# Edits to a minibinder for RNA polymerase II transcription factor B subunit 2

The target is RNA polymerase II transcription factor B subunit 2 from *Pneumocystis jirovecii*, possibly a single domain of it.

Target sequence: MSFKDNINDYLDQKLPKTTLLRLYKNPSTCLSVFRLLPSLAKQFIFSLLYYPDPFPLDDFDLLVKENTRKQAQALDRLCRIHIFEKKNDHIYFTENFKNEFLVALMGGLL

Starting binder sequence: MSARERFLEFLKDHYKKLLELRKEGKERKKSSSNSKEARKRYRELLSRLFRRFRRDLKSEHPEVVRELF

In silico complex, binder last:
Amino acid sequence: MSFKDNINDYLDQKLPKTTLLRLYKNPSTCLSVFRLLPSLAKQFIFSLLYYPDPFPLDDFDLLVKENTRKQAQALDRLCRIHIFEKKNDHIYFTENFKNEFLVALMGGLL
Amino acid sequence: MSARERFLEFLKDHYKKLLELRKEGKERKKSSSNSKEARKRYRELLSRLFRRFRRDLKSEHPEVVRELF
């Protein structure tokens, strides 16, 4: 199991949703979590970062060029650590992470 | 212009294109006699937009890709 897989499993298994959402209020934390994600999950985040509405699940395959199984695995990981939320057949970007990740990008933490 | 500033402008441009596509999709839906064909067309345009976004990200912002991926 890779280092990235171990950290993602820890975040999912050890931290409640409210703790994760509080951690996502810090731009540096959001960037650190992002850098540990698998490449496909990173692509999903960039694709939806400026999408103006909740994204329909039926159209999710349009975001990346990958097989359905890998897409589902990456989406599930993002939902389990509360960067995304599935609701009403749509993907919602969690506002804490979305807003603070943008702050990290604009603030020159890259 | 710095690499970061170019990347932020790239994201803003993508957002602008997404908003324009949404407006066009709403107008096509209102004027179309076949809503299924209107939705199919919207999906095709959206797919093209995201393919271009992925391509341009890799080709025009390699430093961002190296830093974050």

All structures and binding changes described here are computed predictions, not experimental observations.

## L to A at position 8

For L to A at position 8, the model expects binding to hold. This residue lies in the binder's first helix, against the target's M106. Alanine keeps that contact, so leucine's bulk appears dispensable. The starting design remains the reference, the best design so far, on which each mutant is built.

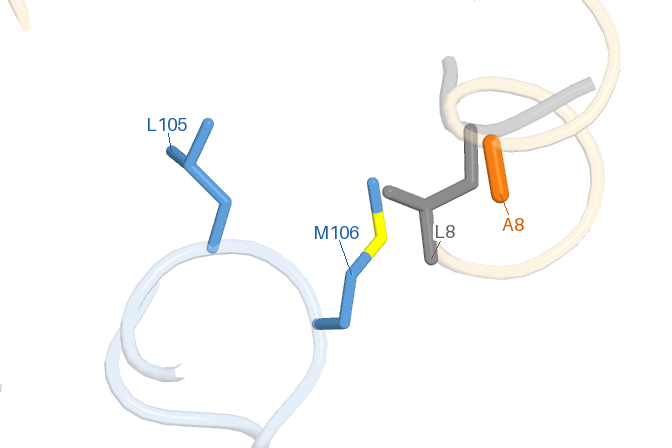
L to A at position 8, with the old side chain in gray, the new one in orange, and target L105 and M106 in blue. These views use one predicted model apiece and draw its polar contacts as dashes; a bond that most other predictions lack is treated as absent in the text.

## R to D at position 54

The mutant with R to D at position 54 is predicted to grip the target about as tightly as the reference. From the second helix, arginine hydrogen-bonds to the backbone of target L62 and L63 and rests against L63 and V64. Aspartate only grazes target Q43. The lost contacts evidently contribute little, and the reference is unchanged.

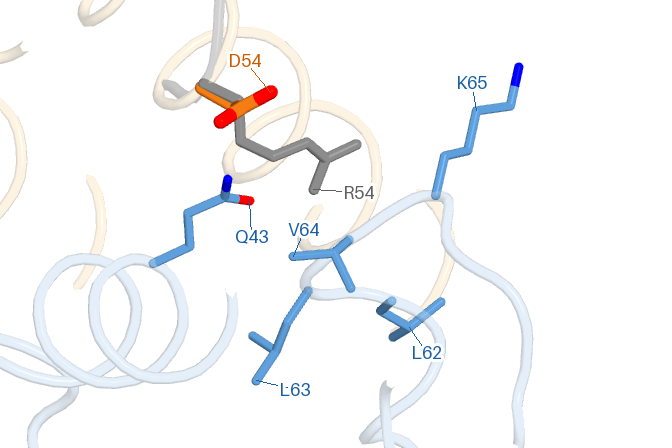
R to D at position 54, with target Q43, L62, L63, V64 and K65.

## L to D at position 46

The binder with L to D at position 46 is predicted to underperform the reference by a wide margin. Leucine, in the second helix, lies against target L62, whereas the mutant cannot be placed reliably on the target. A charge is probably costly where two nonpolar side chains meet. Leucine stays.

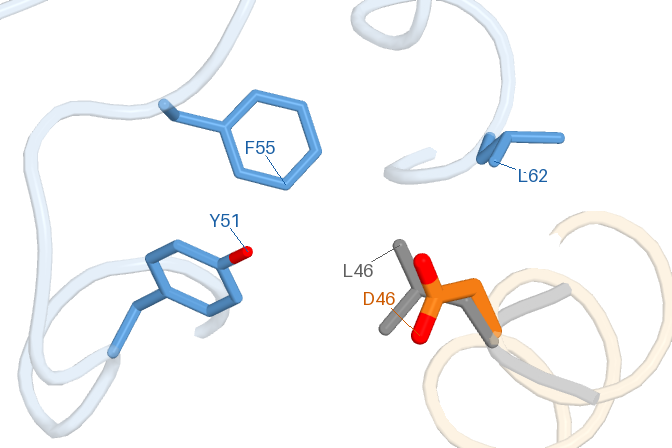
L to D at position 46, with the mutant laid onto the earlier design's pose beside target Y51, F55 and L62.

## L to I at position 8

With L to I at position 8, computed binding stays about level. Isoleucine touches target L105 as well as M106, but the wider nonpolar contact brings no clear benefit, and the edit is not kept.

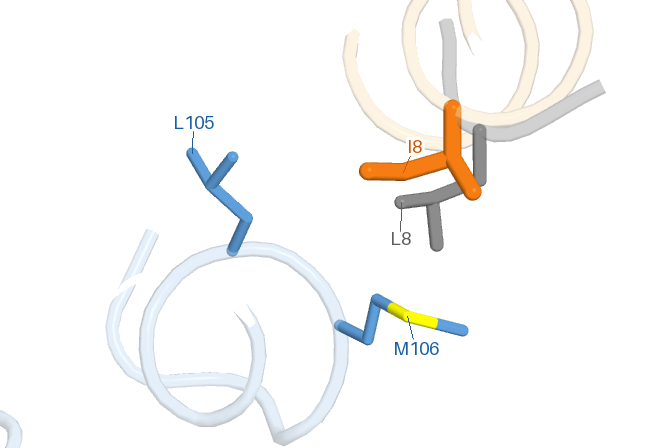
L to I at position 8, with target L105 and M106.

## L to F at position 8

The mutant with L to F at position 8 is modelled to hold the target about as firmly as the reference. Its ring also reaches target L105 and M106. Since small, branched and aromatic side chains fare alike, size seems to matter little here. The reference stands.

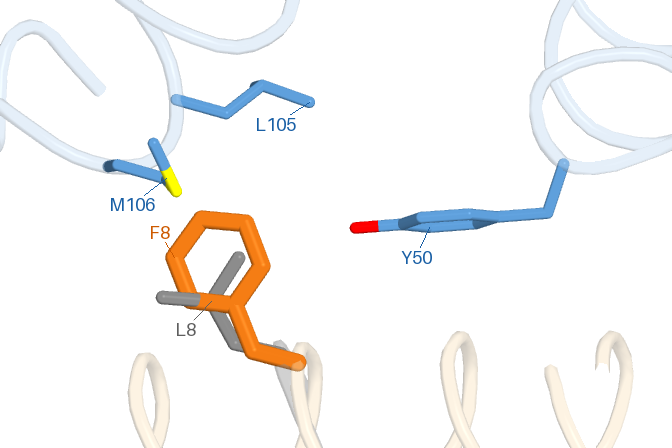
L to F at position 8, with target Y50, L105 and M106.

## Y to H at position 42

The binder with Y to H at position 42 outbinds the reference in the prediction. Tyrosine, in the second helix, only brushes target Y51, and the smaller histidine has no persistent partner on the target. The contacts therefore leave the gain unexplained. This mutant becomes the reference.

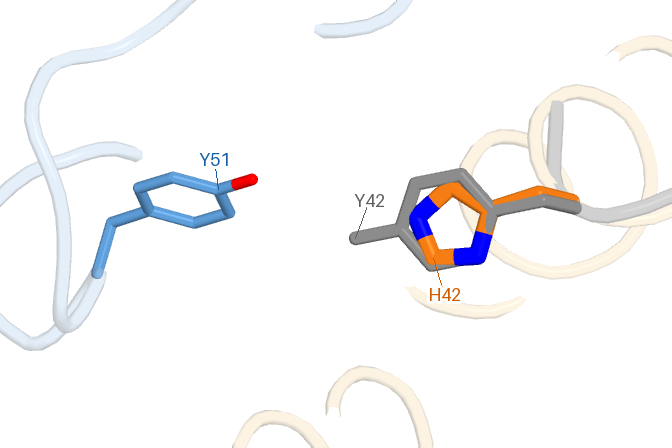
Y to H at position 42, with target Y51.

## S to F at position 2

For S to F at position 2, the model expects binding to fall. Neither residue, in the loop at the binder's N terminus, engages the target consistently. Binder R4 and Y15 gain contacts, which does not explain a loss. An exposed ring may simply be unfavorable here, and serine is retained.

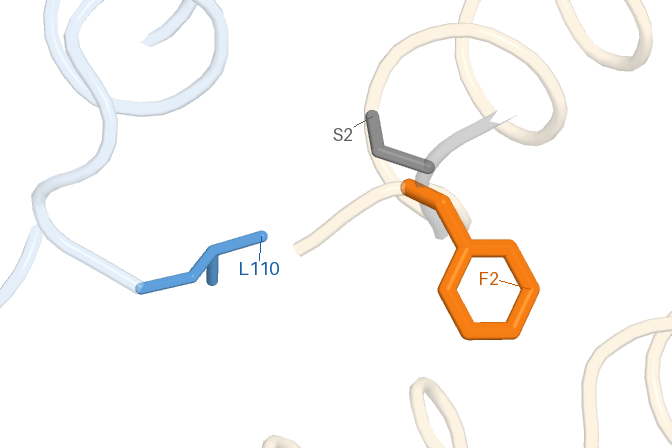
S to F at position 2, with target L110.

## F to Y at position 50

The mutant with F to Y at position 50 is predicted to grip the target more tightly. Phenylalanine, in the second helix, sits against target S47, F55 and L63. Tyrosine gives up F55, keeps the others and hydrogen-bonds to the backbone of S47, while binder R22 gains a hydrogen bond to the backbone of target P52. The hydroxyl plausibly helps, in this design at least, by adding a polar anchor to a well-seated ring. The edit is carried forward.

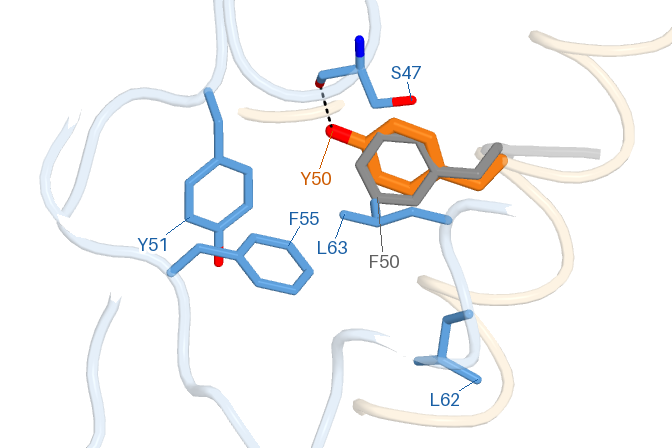
F to Y at position 50, with target S47, Y51, F55, L62 and L63.

## Y to R at position 15, R to L at 39, Y to V at 50 and E to M at 67

The binder with these four edits is predicted to fall far short of the reference. R15, like the tyrosine before it, touches target Y50, but L39 loses arginine's salt bridge to target D59. V50 retains target L63 while losing S47 and its backbone hydrogen bond. M67 keeps a backbone hydrogen bond to target R35 and adds contact with L110. Binder R22 and R54 also lose hydrogen bonds. The missing ring and salt bridge are plausible causes, but their effects cannot be separated. None of the edits is kept.

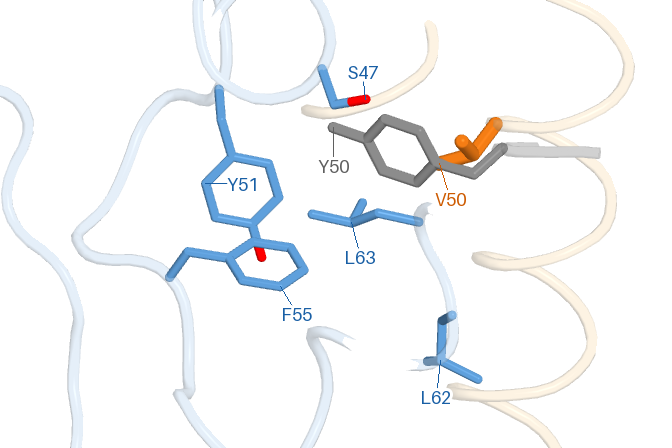
Y to V at position 50, with target S47, Y51, F55, L62 and L63.

## R to K at position 43

For R to K at position 43, the model expects binding to drop. From the second helix, arginine forms salt bridges with target D59 and D61, hydrogen-bonds to the backbone of D58 and leans on L62. Lysine engages only D59. Because the charge is unchanged, arginine's reach and broad guanidinium group seem to be what suits this acidic patch. Arginine stays.

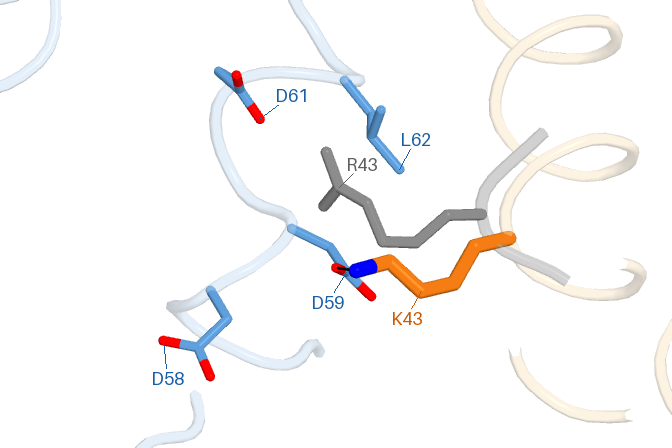
R to K at position 43, with target D58, D59, D61 and L62.

## E to M at position 67

The mutant with only E to M at position 67 has about the same predicted grip as the reference. In the third helix, glutamate's backbone hydrogen-bonds to target R35. With methionine, the backbone bonds to target K42 instead, the side chain meets F34 and L110, and binder L68 and F69 rearrange their contacts. This looks like an even trade, making the edit an unlikely sole cause of the earlier four-edit loss. The reference is unchanged.

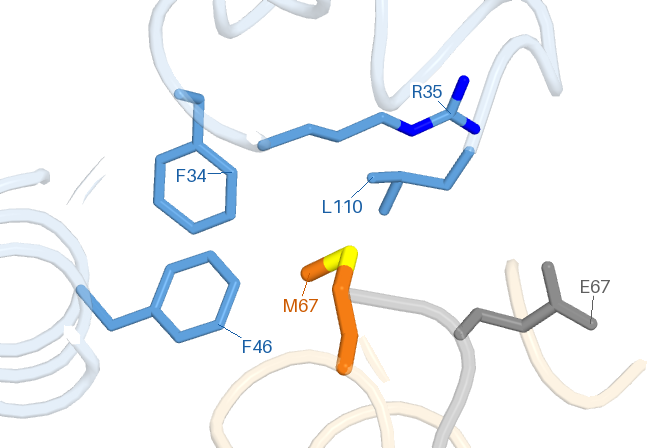
E to M at position 67, with target F34, R35, F46 and L110.

## L to D at position 8, Y to A at 15, E to A at 44 and S to R at 59

The binder with these four edits is predicted to outbind the reference. D8 stays against target M106 and adds a hydrogen bond to target Y50. A15 touches target Y50 and Y51, where tyrosine touched only Y50. Positions 44 and 59, in the second helix, have no lasting target contact before or after.

Elsewhere, binder L11 gains target F46, K12 gains target Y50, and H14 hydrogen-bonds to target S47, while binder L18 and R22 lose target P52. A small residue at 15 may let the first helix settle closer, with aspartate securing it, but no edit can be credited alone. All four enter the reference.

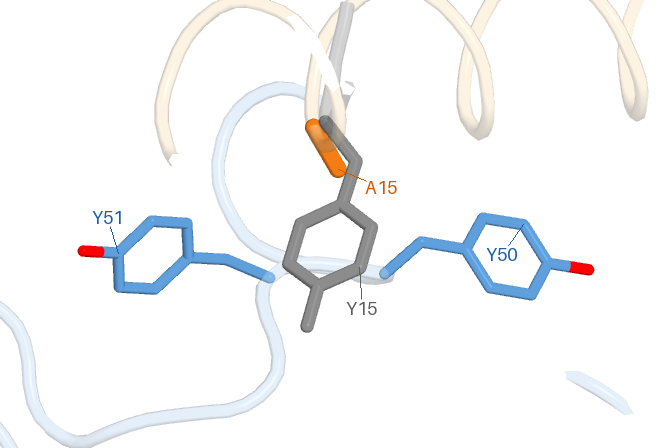
Y to A at position 15, with the old binder laid onto the new pose beside target Y50 and Y51.

## L to Y at position 11, L to H at 18, L to A at 19 and E to D at 67

For this set of edits, the model expects binding to fall sharply. In the reference, the first helix lays L11 on target F46 and Y50, L18 on Y51 and F55, and L19 on Y51 and P52, while binder E67 forms a salt bridge with target R35. The mutant has no trustworthy bound position, so its contacts cannot be read. Disrupting a row of leucines that faces aromatic residues is a likely cause, although the shorter acid at 67 may contribute. The edits are discarded.

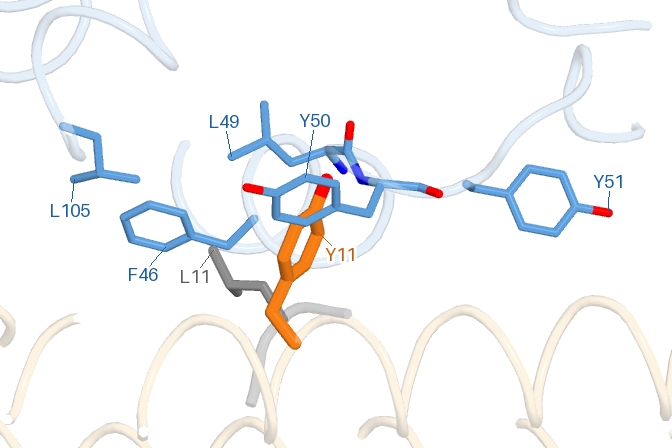
L to Y at position 11, with the mutant laid onto the earlier design's pose beside target F46, L49, Y50, Y51 and L105.

## L to I at position 19, S to T at 47, Y to F at 50 and E to M at 67

This mutant is predicted to grip about as tightly as the reference. I19 preserves contact with target Y51 and P52, and T47, like serine, only skims the target near L62. M67 loses the salt bridge to target R35 and the contact with L110, but keeps its backbone hydrogen bond. F50 keeps target S47 and L63 and exchanges F44 for F55. Binder Y50 no longer hydrogen-bonds to target S47 in the current reference, which may explain why its hydroxyl now seems expendable, though the edits could offset one another. None is adopted.

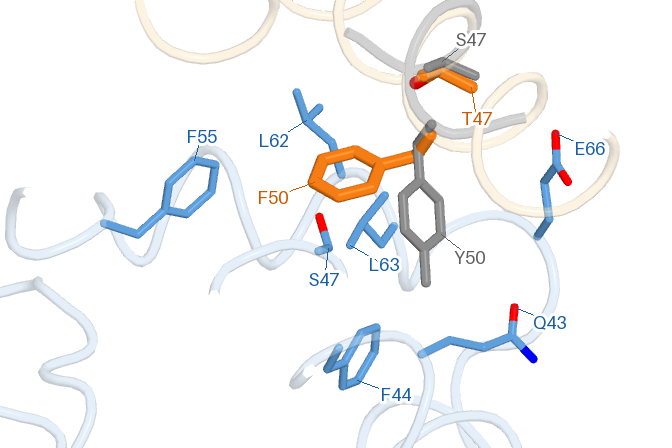
Y to F at position 50 and S to T at position 47, with target Q43, F44, S47, F55, L62, L63 and E66.

## S to A at position 47

The binder with S to A at position 47 roughly matches the reference in predicted binding. From the second helix, serine grazes target L62 and K65, and alanine grazes L63 and E66. The hydroxyl appears unimportant at this edge of the interface, and the reference stands.

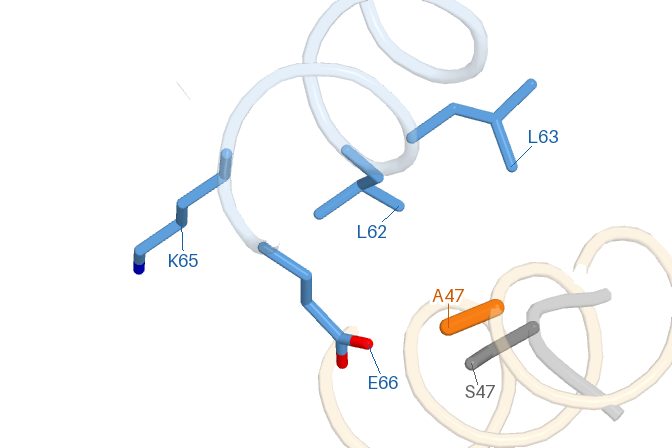
S to A at position 47, with target L62, L63, K65 and E66.

## L to V at position 19

For L to V at position 19, the model expects binding to hold. Valine still meets target Y51 and P52, although binder A15 loses Y51. A smaller branched side chain apparently suffices, but offers no advantage and is not kept.

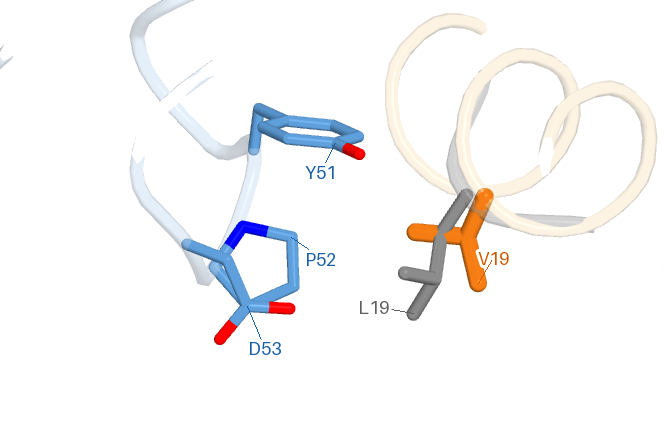
L to V at position 19, with target Y51, P52 and D53.

## Y to Q at position 50, E to Y at 67, L to W at 68 and F to S at 69

This mutant is predicted to grip the target less tightly. Q50 hydrogen-bonds to target S47 and the backbone of L63 but loses F44. Y67 trades the salt bridge to target R35 for broad contact with L31, F34, R35 and L110. W68 leaves target F34 and L110 for S39, Q43 and F46, much of the surface that binder F69 covered, while the terminal S69 makes only glancing contacts. Binder H14 also loses its hydrogen bond to target S47. The new contacts may not repay the loss of rings at 50 and 69, though no edit is isolated. The reference is retained.

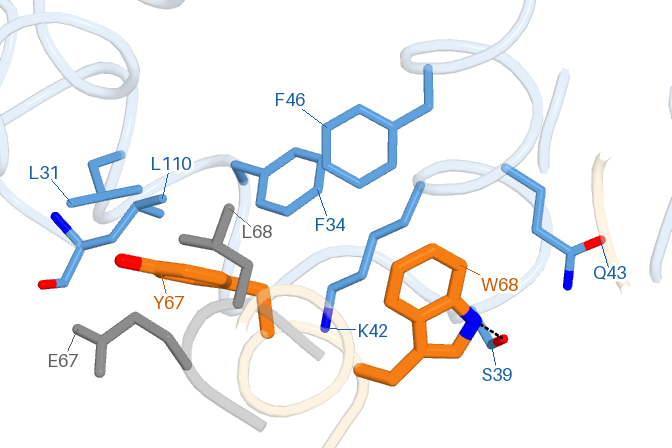
L to W at position 68 and E to Y at position 67, with the old binder laid onto the new pose beside target L31, F34, S39, K42, Q43, F46 and L110.

## The final design

The best design carries L to D at position 8, Y to A at 15, Y to H at 42, E to A at 44, F to Y at 50 and S to R at 59. Its predicted binding is far stronger than that of the starting design, and its interface is modelled with confidence.

Final binder sequence: MSARERFDEFLKDHAKKLLELRKEGKERKKSSSNSKEARKRHRALLSRLYRRFRRDLKREHPEVVRELF

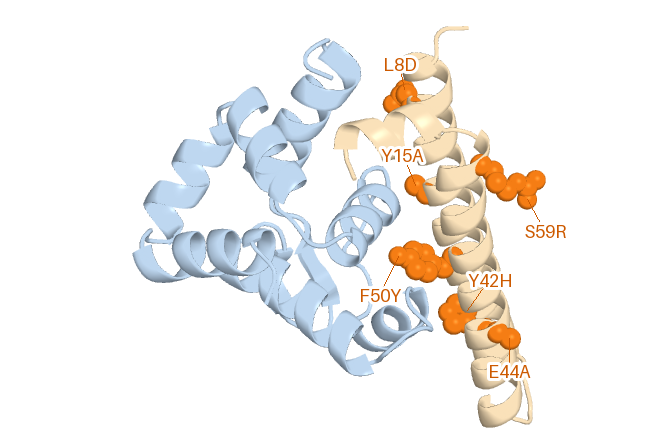
The whole final complex, with the target in pale blue, the binder in pale orange, and side chains that differ from the start as orange spheres.

## What the target asks of a binder

The predictions favor nonpolar side chains at binder positions 11, 18 and 19, facing target F46, Y50, Y51, P52 and F55, with leucine, isoleucine or valine tolerated at 19. Nearby, D8 and A15 suit the surface around target Y50, although they improve the prediction only as tested within a group.

In the second helix, the predictions favor leucine at 46 against target L62, an aromatic ring at 50 against target S47 and L63, and arginine at 43 beside the target's acidic D58, D59 and D61. Histidine is preferred to tyrosine at 42, and it hydrogen-bonds to target D59 in the final model. At the C terminus, binder L68 covers target F34 and L110, and F69 covers S39, K42, Q43 and F46, though neither is tested alone.

Binder positions 47, 54 and 67 tolerate the single edits tried. The predictions argue against aspartate at 46, lysine at 43 and phenylalanine at 2, and, less directly, against replacing the first helix's leucines together or removing the ring at 50. Extra contacts alone do not reliably improve predicted binding.